# Substitutions in a nanobody designed against a Phnomibacter monooxygenase

The target was the antibiotic biosynthesis monooxygenase from Phnomibacter.

Target sequence: MQPLTRVVKLTLMPEHIEAFRQIFQEHKQHIAAFEGCLELNAYQDNQEPHVFFTISRWSHTQALDNYRYSEFFKLLWSRVKPMFAAKAVAHSMTVV

Starting nanobody, numbered sequentially along the chain: EVQLVESGGGLVQAGGSLRLSCVASGITVSTSYIAWYRQPPGNERDWVATIFKSTLMYADSVKGRFTVSRDNAKNTLYLQMNSLEPEDTATYYCWDLKKDIWGQGTLVTVSS

Structure prediction before any mutation:
């Protein structure tokens, strides 16, 4: 099984920046506790504070899929998706 | 009208045990995604444990010491806390993911 890195760019409506930060902070340990999650961080763009990137590393593709298709992800995503000013953009990548 | 009410907190010496309860109304614990969180004094809330259907998950800091369970007939969640340490001192909350509802919390103080 091959490890992978998942990057997600989130573009928020400005009035939701702080709410999103709090939601991520409160739940990041929970996300990281999914089996196969090796690392998880969120980053705010220094020049565009409404833009965030989440970067996570997973032991293999099924581990990421178990999280992405979980009831936890589905319900939490329904809370955050209305905060977006643009569609989330995601990439799953392998180190070269 | 969803409510979560925590109880069972108190003062306990290091190495001791406590069992917390979270009584739910307006939701059914057997089909709900519910988690325990704690907020140490002056700090942010930290995730502790989750129960959803047959899935149990625990924060690394409590694995082997804490056990989450539920009693569907009483619509209640429990957090059994063993081998308590002063670092476990916090207000403990239960939280429902779908409704984004928190209880009022129950204070646990672990003295050395």
């Amino acid at each position: 099984m091959q490890p992978l890195t998942r990057v997600v760019k989130l573009t928020l409506m400005p009035e939701h920046i702080e709410a999103f930060r709090q939601i991520f902070q409160e739940h990041k340990q929970h996300i990281a506790a999914f089996e196969g999650c090796l690392e998880l961080n969120a980053y705010q763009d220094n020049q565009e504070p409404h833009v965030f990137f989440t970067i996570s590393r997973w032991s293999h593709t099924q581990a990421l899929d178990n999280y992405r298709y979980s009831e936890f992800f589905k319900l939490l995503w329904s809370r955050v998706k209305p905060m977006f000013a643009a569609k989330a953009v995601a990439h799953s990548m392998t180190v070269v | 009208e969803v409510q979560l009410v925590e109880s069972g907190g108190g003062l306990v010496q290091a190495g001791g045990s406590l069992r917390l309860s979270c009584v739910a109304s307006g939701i059914t614990v057997s089909t709900s995604y519910i988690a325990w969180y704690r907020q140490p004094p002056g700090n942010e809330r930290d995730w502790v444990a989750t129960i959803f259907k047959s899935t149990l998950m625990y924060a690394d800091s409590v694995k082997g010491r804490f056990t989450v369970s539920r009693d569907n007939a009483k619509n209640t969640l429990y957090l059994q806390m063993n081998s308590l340490e002063p670092e476990d001192t916090a207000t403990y909350y239960c939280w429902d993911l779908k409704k984004d509802i928190w209880g009022q919390g129950t204070l646990v103080t672990v003295s050395s």

All structures and binding outcomes were computed, and experiments might show otherwise.

1. Val29Ile + Ala59Leu + Leu97Ile brought a decline in predicted affinity from the baseline, initially the starting design. Of the original residues, only Leu97 in CDR3 had steady contacts, lying against target Phe72 and Leu75. The variant could not be placed reliably on the target, and no single substitution could be blamed.

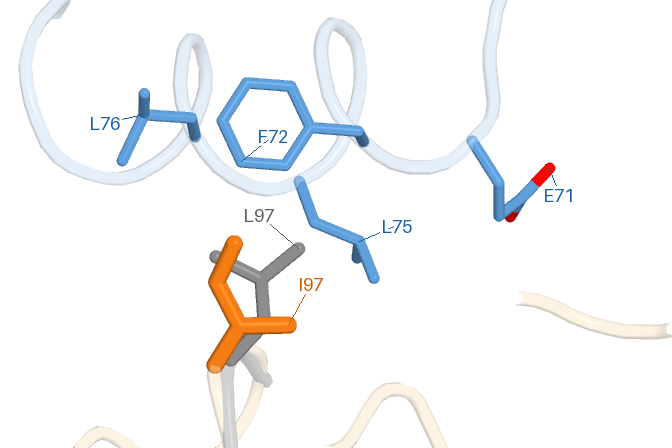
Leu97Ile is overlaid on the baseline pose, with the old side chain gray, the new one orange, and target Glu71, Phe72, Leu75 and Leu76 blue. Throughout, dashed lines are the polar contacts of just the one model drawn; some don't hold up in repeat predictions, and the text doesn't count them.

2. The Tyr33Leu design was expected to bind more weakly than the baseline. Tyr33 in CDR1 had hydrogen-bonded to target His30 and rested against both His30 and Phe72. Leucine lacks the hydroxyl and the aromatic ring, which may explain the decline, although its own contacts were uncertain.

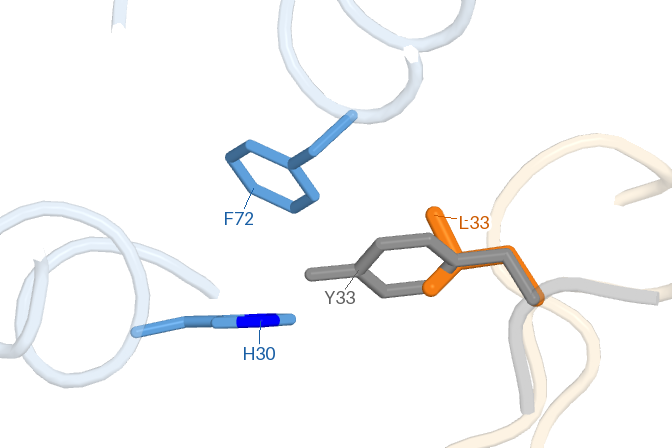
Tyr33Leu is overlaid on the baseline pose beside target His30 and Phe72.

3. Modelled binding after Phe52Arg + Leu97Met + Asp100Leu deteriorated. In the baseline, binder Phe52 had met target Glu71, binder Leu97 had covered target Phe72 and Leu75, and Asp100 in CDR3 had formed a salt bridge with target Arg79. Removing that negative charge was one plausible cost, but no dependable complex emerged to confirm it.

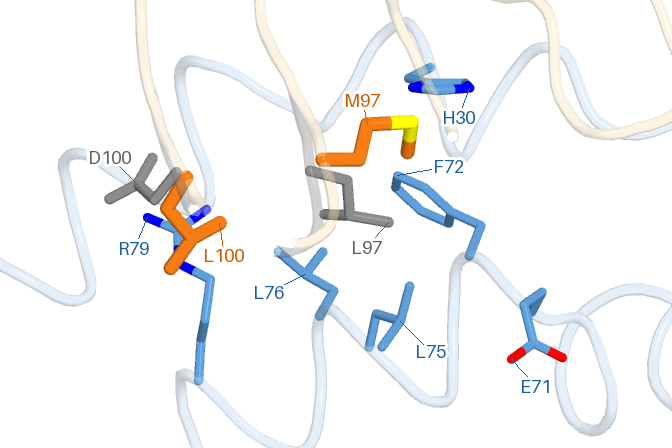
Leu97Met + Asp100Leu is overlaid on the baseline pose near target Phe72, Leu75 and Arg79.

4. Phe52Asn + Met57Arg + Lys98Gly made the nanobody superior to the baseline in predicted binding. In CDR2, Asn52 gave up the contact with target Glu71, while Arg57 kept methionine's contacts with target Ala33 and Phe34 but not His30. Gly98 in CDR3 lost a marginal contact with target Leu75. Framework Tyr37 gained packing against target His27 and a hydrogen bond to His30, perhaps outweighing two costs: binder Glu44 approached the like-charged target Glu18, and binder Asp100 stopped packing against target Arg79. All three substitutions were carried forward.

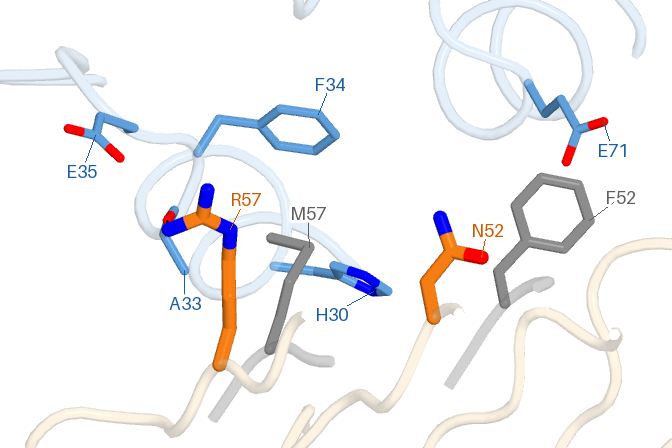
Met57Arg + Phe52Asn is shown with target His30, Ala33, Phe34, Glu35 and Glu71.

5. According to the structural model, Ser54Asp + Leu97Ile increased binding. Position 54 in CDR2 had no lasting contact before or after. Ile97 kept leucine's contacts with target Glu71 and Phe72 but lost Leu75. Binder Tyr33 also released target His30, and binder Glu44 left target Gln25. These losses did not explain the gain. The design became the baseline.

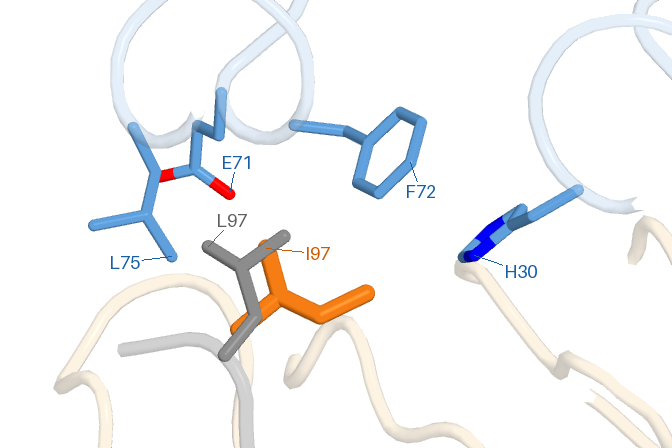
Leu97Ile is shown with target His30, Glu71, Phe72 and Leu75.

6. Arg57Thr + Asp100Leu brought a steep decline from the baseline in predicted affinity. Binder Arg57 had lain against target Ala33 and hydrogen-bonded to its backbone, while binder Asp100 had rested on target Leu75. Threonine was probably too short to reach that backbone, but the variant's placement was unreliable and either substitution could have contributed.

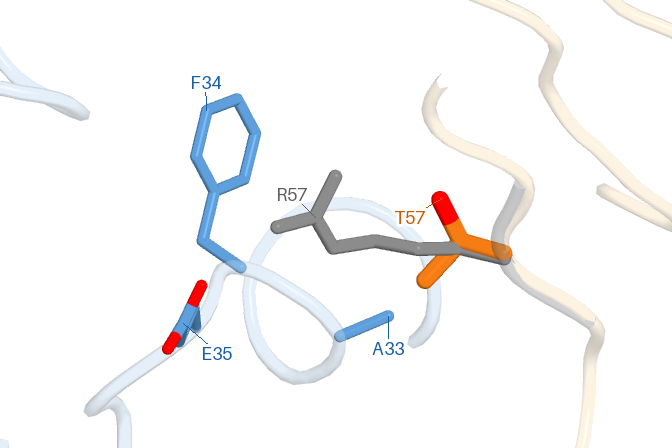
Arg57Thr is overlaid on the baseline pose beside target Ala33, Phe34 and Glu35.

7. The Tyr33Phe + Arg57Thr + Ile97Val design was expected to bind far more weakly than the baseline. Binder Tyr33 and Ile97 had both leaned on target Glu71 and Phe72. The substitutions trimmed both side chains and again removed the arginine that bonded to target Ala33. No credible complex resulted, and the three effects could not be separated.

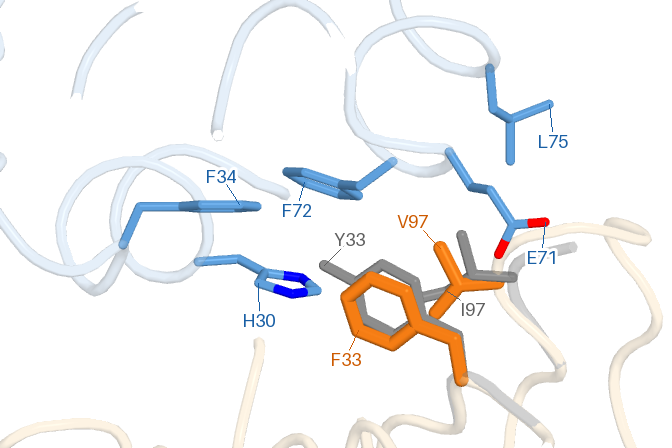
Tyr33Phe + Ile97Val is overlaid on the baseline pose near target His30, Glu71 and Phe72.

8. Modelled binding after Thr31Asn + Ile34Met + Asp54Ser deteriorated sharply. Neither the two CDR1 residues nor Asp54 in CDR2 had been in steady contact with the target, and the variant had no well-defined binding mode. The contacts therefore offered no explanation.

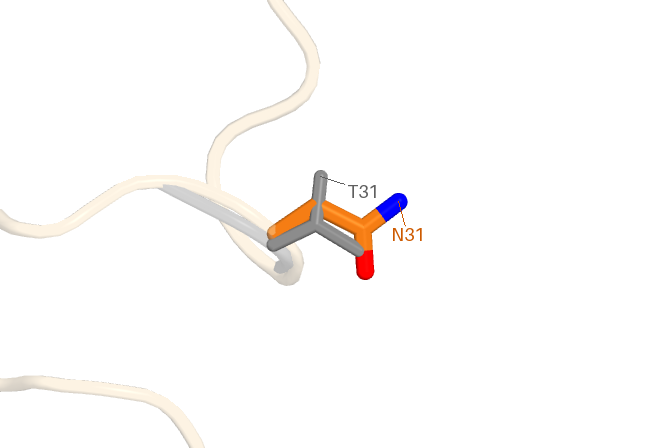
Thr31Asn is overlaid on the baseline pose, with no target residue near enough to draw.

9. Asp100Glu made the nanobody far inferior to the baseline in predicted binding. Asp100 in CDR3 had sat against target Leu75, whereas the glutamate could not be located with confidence. Because this lone substitution preserved the charge and added just one methylene group, the position appeared sensitive to side-chain length or geometry.

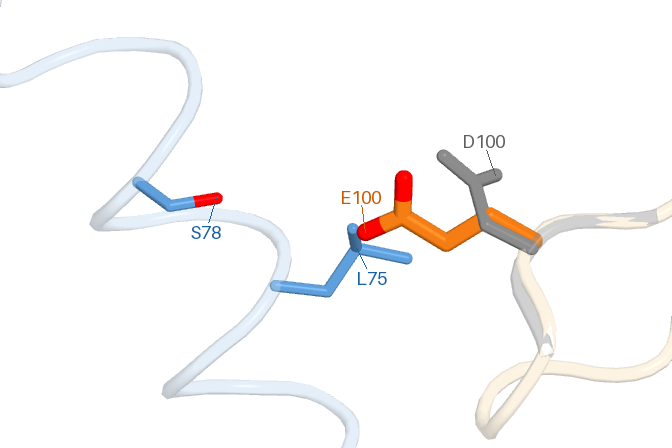
Asp100Glu is overlaid on the baseline pose beside target Leu75 and Ser78.

10. According to the structural model, Ala35Ser + Arg57Leu + Gly98Tyr greatly decreased binding. Binder Ala35 and Gly98 had only grazed target His30 and Glu71, respectively. Larger residues might have crowded those sites, and leucine could not reproduce arginine's hydrogen bond to target Ala33. Without a trustworthy complex, both explanations remained conjecture.

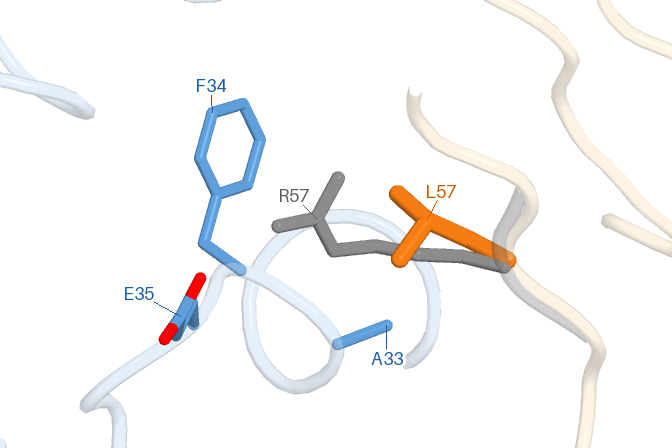
Arg57Leu is overlaid on the baseline pose near target Ala33, Phe34 and Glu35.

11. Tyr33Val + Ile97Phe brought a large decline from the baseline in predicted affinity. Both original residues had contacted target Glu71 and Phe72. Removing a ring from CDR1 while adding one to CDR3 may have spoiled their shared fit against that helix, although the new arrangement was uncertain.

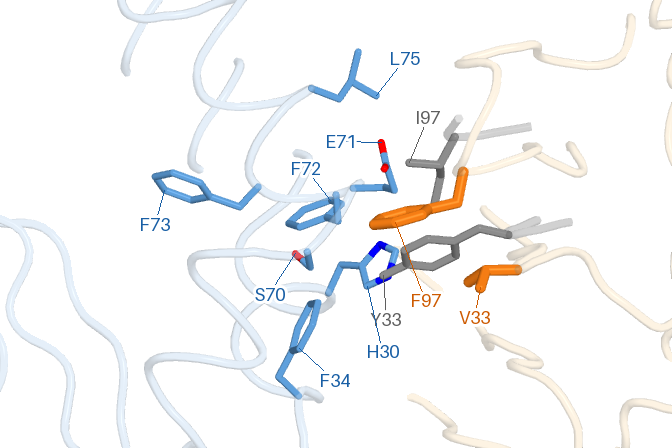
Ile97Phe + Tyr33Val is shown with target residues including His30, Glu71, Phe72 and Leu75.

12. The Asn52His + Gly98Phe design was expected to bind much more weakly than the baseline. Binder Asn52 had made no persistent contact, and Gly98 had merely brushed target Glu71. Glycine permits backbone shapes that other residues disfavor, so phenylalanine might have distorted CDR3. However, that substitution was not isolated, and the variant's position was unresolved.

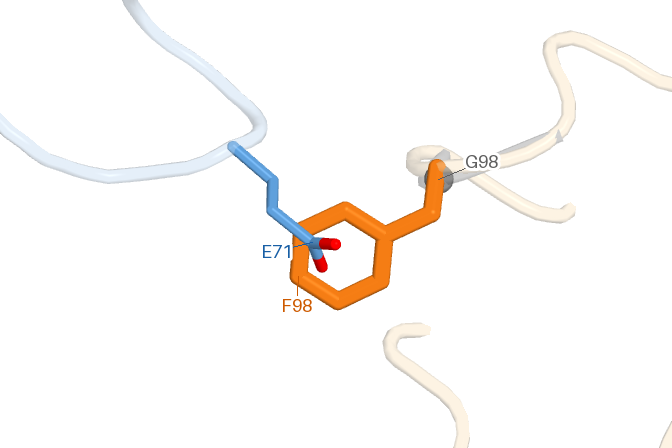
Gly98Phe is overlaid on the baseline pose beside target Glu71.

13. Modelled binding after Ser32Asn + Ile97Trp deteriorated severely. Ser32 in CDR1 had no regular partner, whereas binder Ile97 had fitted against target Glu71 and Phe72. The new contacts were unclear, but together with design 11 the result suggested that position 97 had little room for an aromatic ring.

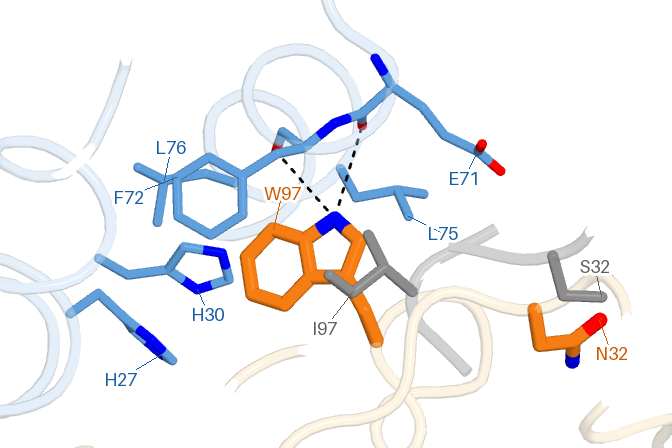
Ile97Trp + Ser32Asn is shown with target residues including His27, His30, Glu71 and Phe72.

14. Val29Ile + Thr31Asn + Ile34Met made the nanobody superior to the baseline in predicted binding. None of these CDR1 positions engaged the target steadily, before or after. Nearby Tyr33, however, left target Glu71 and recovered its hydrogen bond and packing with target His30, suggesting an indirect adjustment of the loop. Design 8 had shared two of these substitutions, so the opposite outcomes pointed to binder Ile29, Asp54 or both. This design became the baseline.

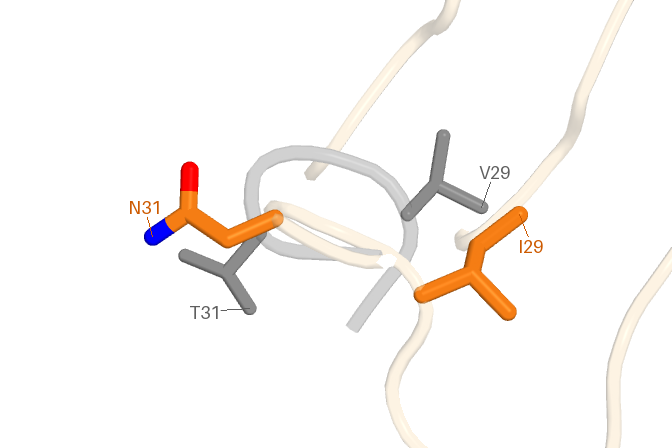
Val29Ile + Thr31Asn is shown, with no target residue near enough to draw.

15. According to the structural model, Tyr33Phe + Thr50Leu + Gly98Val strongly decreased binding. Phenylalanine lacked the hydroxyl that let binder Tyr33 hydrogen-bond to target His30. Binder Thr50 and Gly98, which had lightly touched target His30 and Glu71 respectively, both grew bulkier. A lost bond or crowding could have been responsible, but no reliable complex distinguished them.

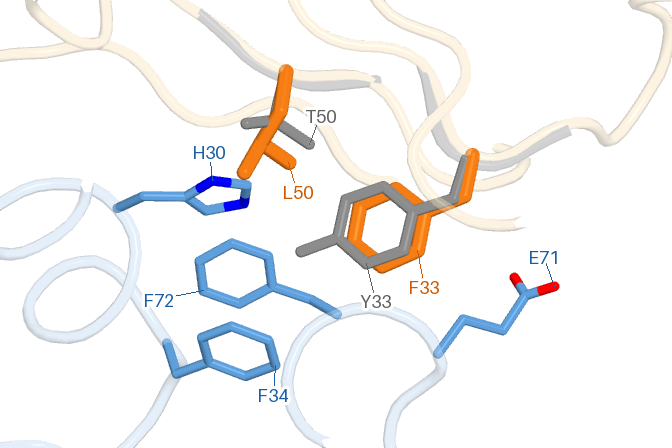
Tyr33Phe + Thr50Leu is overlaid on the baseline pose near target His30, Phe34, Glu71 and Phe72.

16. Arg57Leu brought a steep decline from the baseline in predicted affinity. By then, Arg57 in CDR2 formed a salt bridge with target Glu35, in addition to its packing and backbone hydrogen bond with target Ala33. Leucine's placement was uncertain, but its side chain could supply neither polar interaction. This isolated substitution suggested that the end of the target helix and the adjoining loop favored a long, positively charged hydrogen-bond donor.

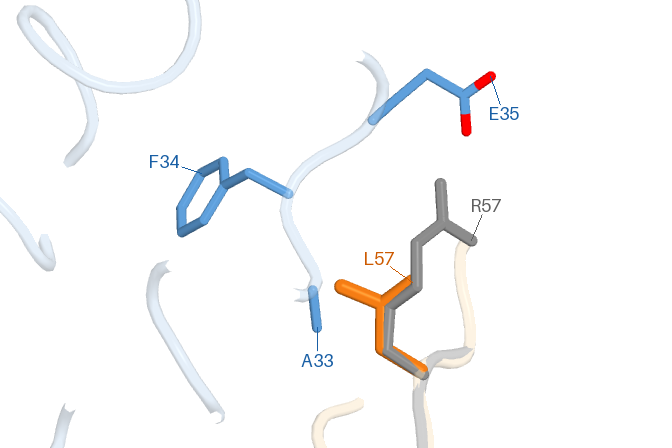
Arg57Leu is overlaid on the baseline pose beside target Ala33, Phe34 and Glu35.

17. The Ala59Leu design was expected to bind more strongly than the baseline. Ala59 in CDR2 had scarcely reached target Gln29, whereas the longer leucine settled against it. The added packing presumably outweighed a lost contact between binder Glu44 and target Gln22, and the substitution was retained.

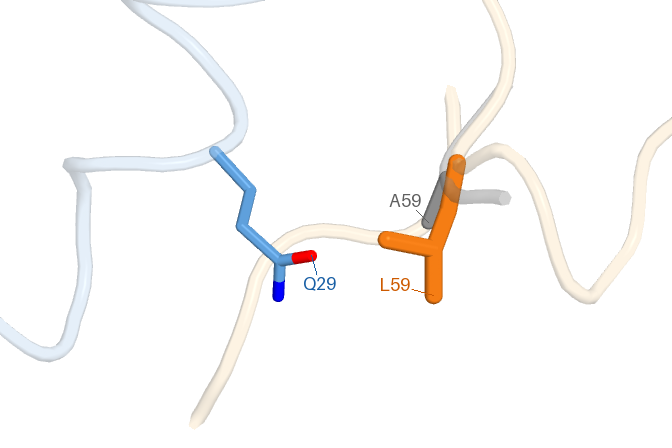
Ala59Leu is shown with target Gln29.

Design 17 was the best overall, with a confidently modelled interface and far better predicted binding than the starting nanobody. It combined the substitutions of designs 4, 5, 14 and 17.

Final sequence: EVQLVESGGGLVQAGGSLRLSCVASGITISNSYMAWYRQPPGNERDWVATINKDTLRYLDSVKGRFTVSRDNAKNTLYLQMNSLEPEDTATYYCWDIGKDIWGQGTLVTVSS

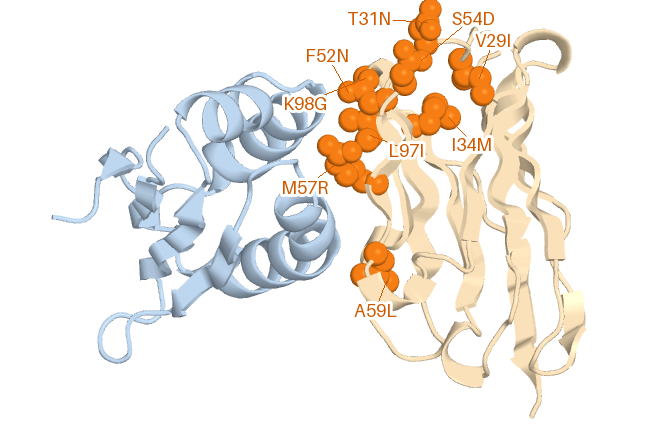
The whole final complex is shown with the target pale blue, the binder pale orange, and side chains that differ from the start as orange spheres.

The predictions favored a binder that met the target helix around His30 with aromatic and hydrogen-bonding side chains. Binder Tyr33 and Tyr37 both bonded to that histidine, Tyr37 also bonded to target His27, and binder Trp47 covered target Gln29, His30 and Ala33. Target Gln29 also received a hydrogen bond from binder Asp46 and packing from Leu59. In CDR3, Trp95 spanned target His27, Phe72 and Leu75, while the aliphatic Ile97 met target Glu71 and Phe72. Binder Arg45, Arg57 and Asp100 formed salt bridges with target Glu26, Glu35 and Arg79, respectively.

Single substitutions gave the clearest predicted preferences in the binder: tyrosine over leucine at 33, arginine over leucine at 57, leucine over alanine at 59, and aspartate over glutamate at 100. The framework contacts and Trp95 were never varied. The predictions also argued against aromatic residues at 97 and bulky replacements for Gly98, though only from combined substitutions. Such evidence depended on context, since all three substitutions that together lowered predicted binding in design 1 were present in the best design.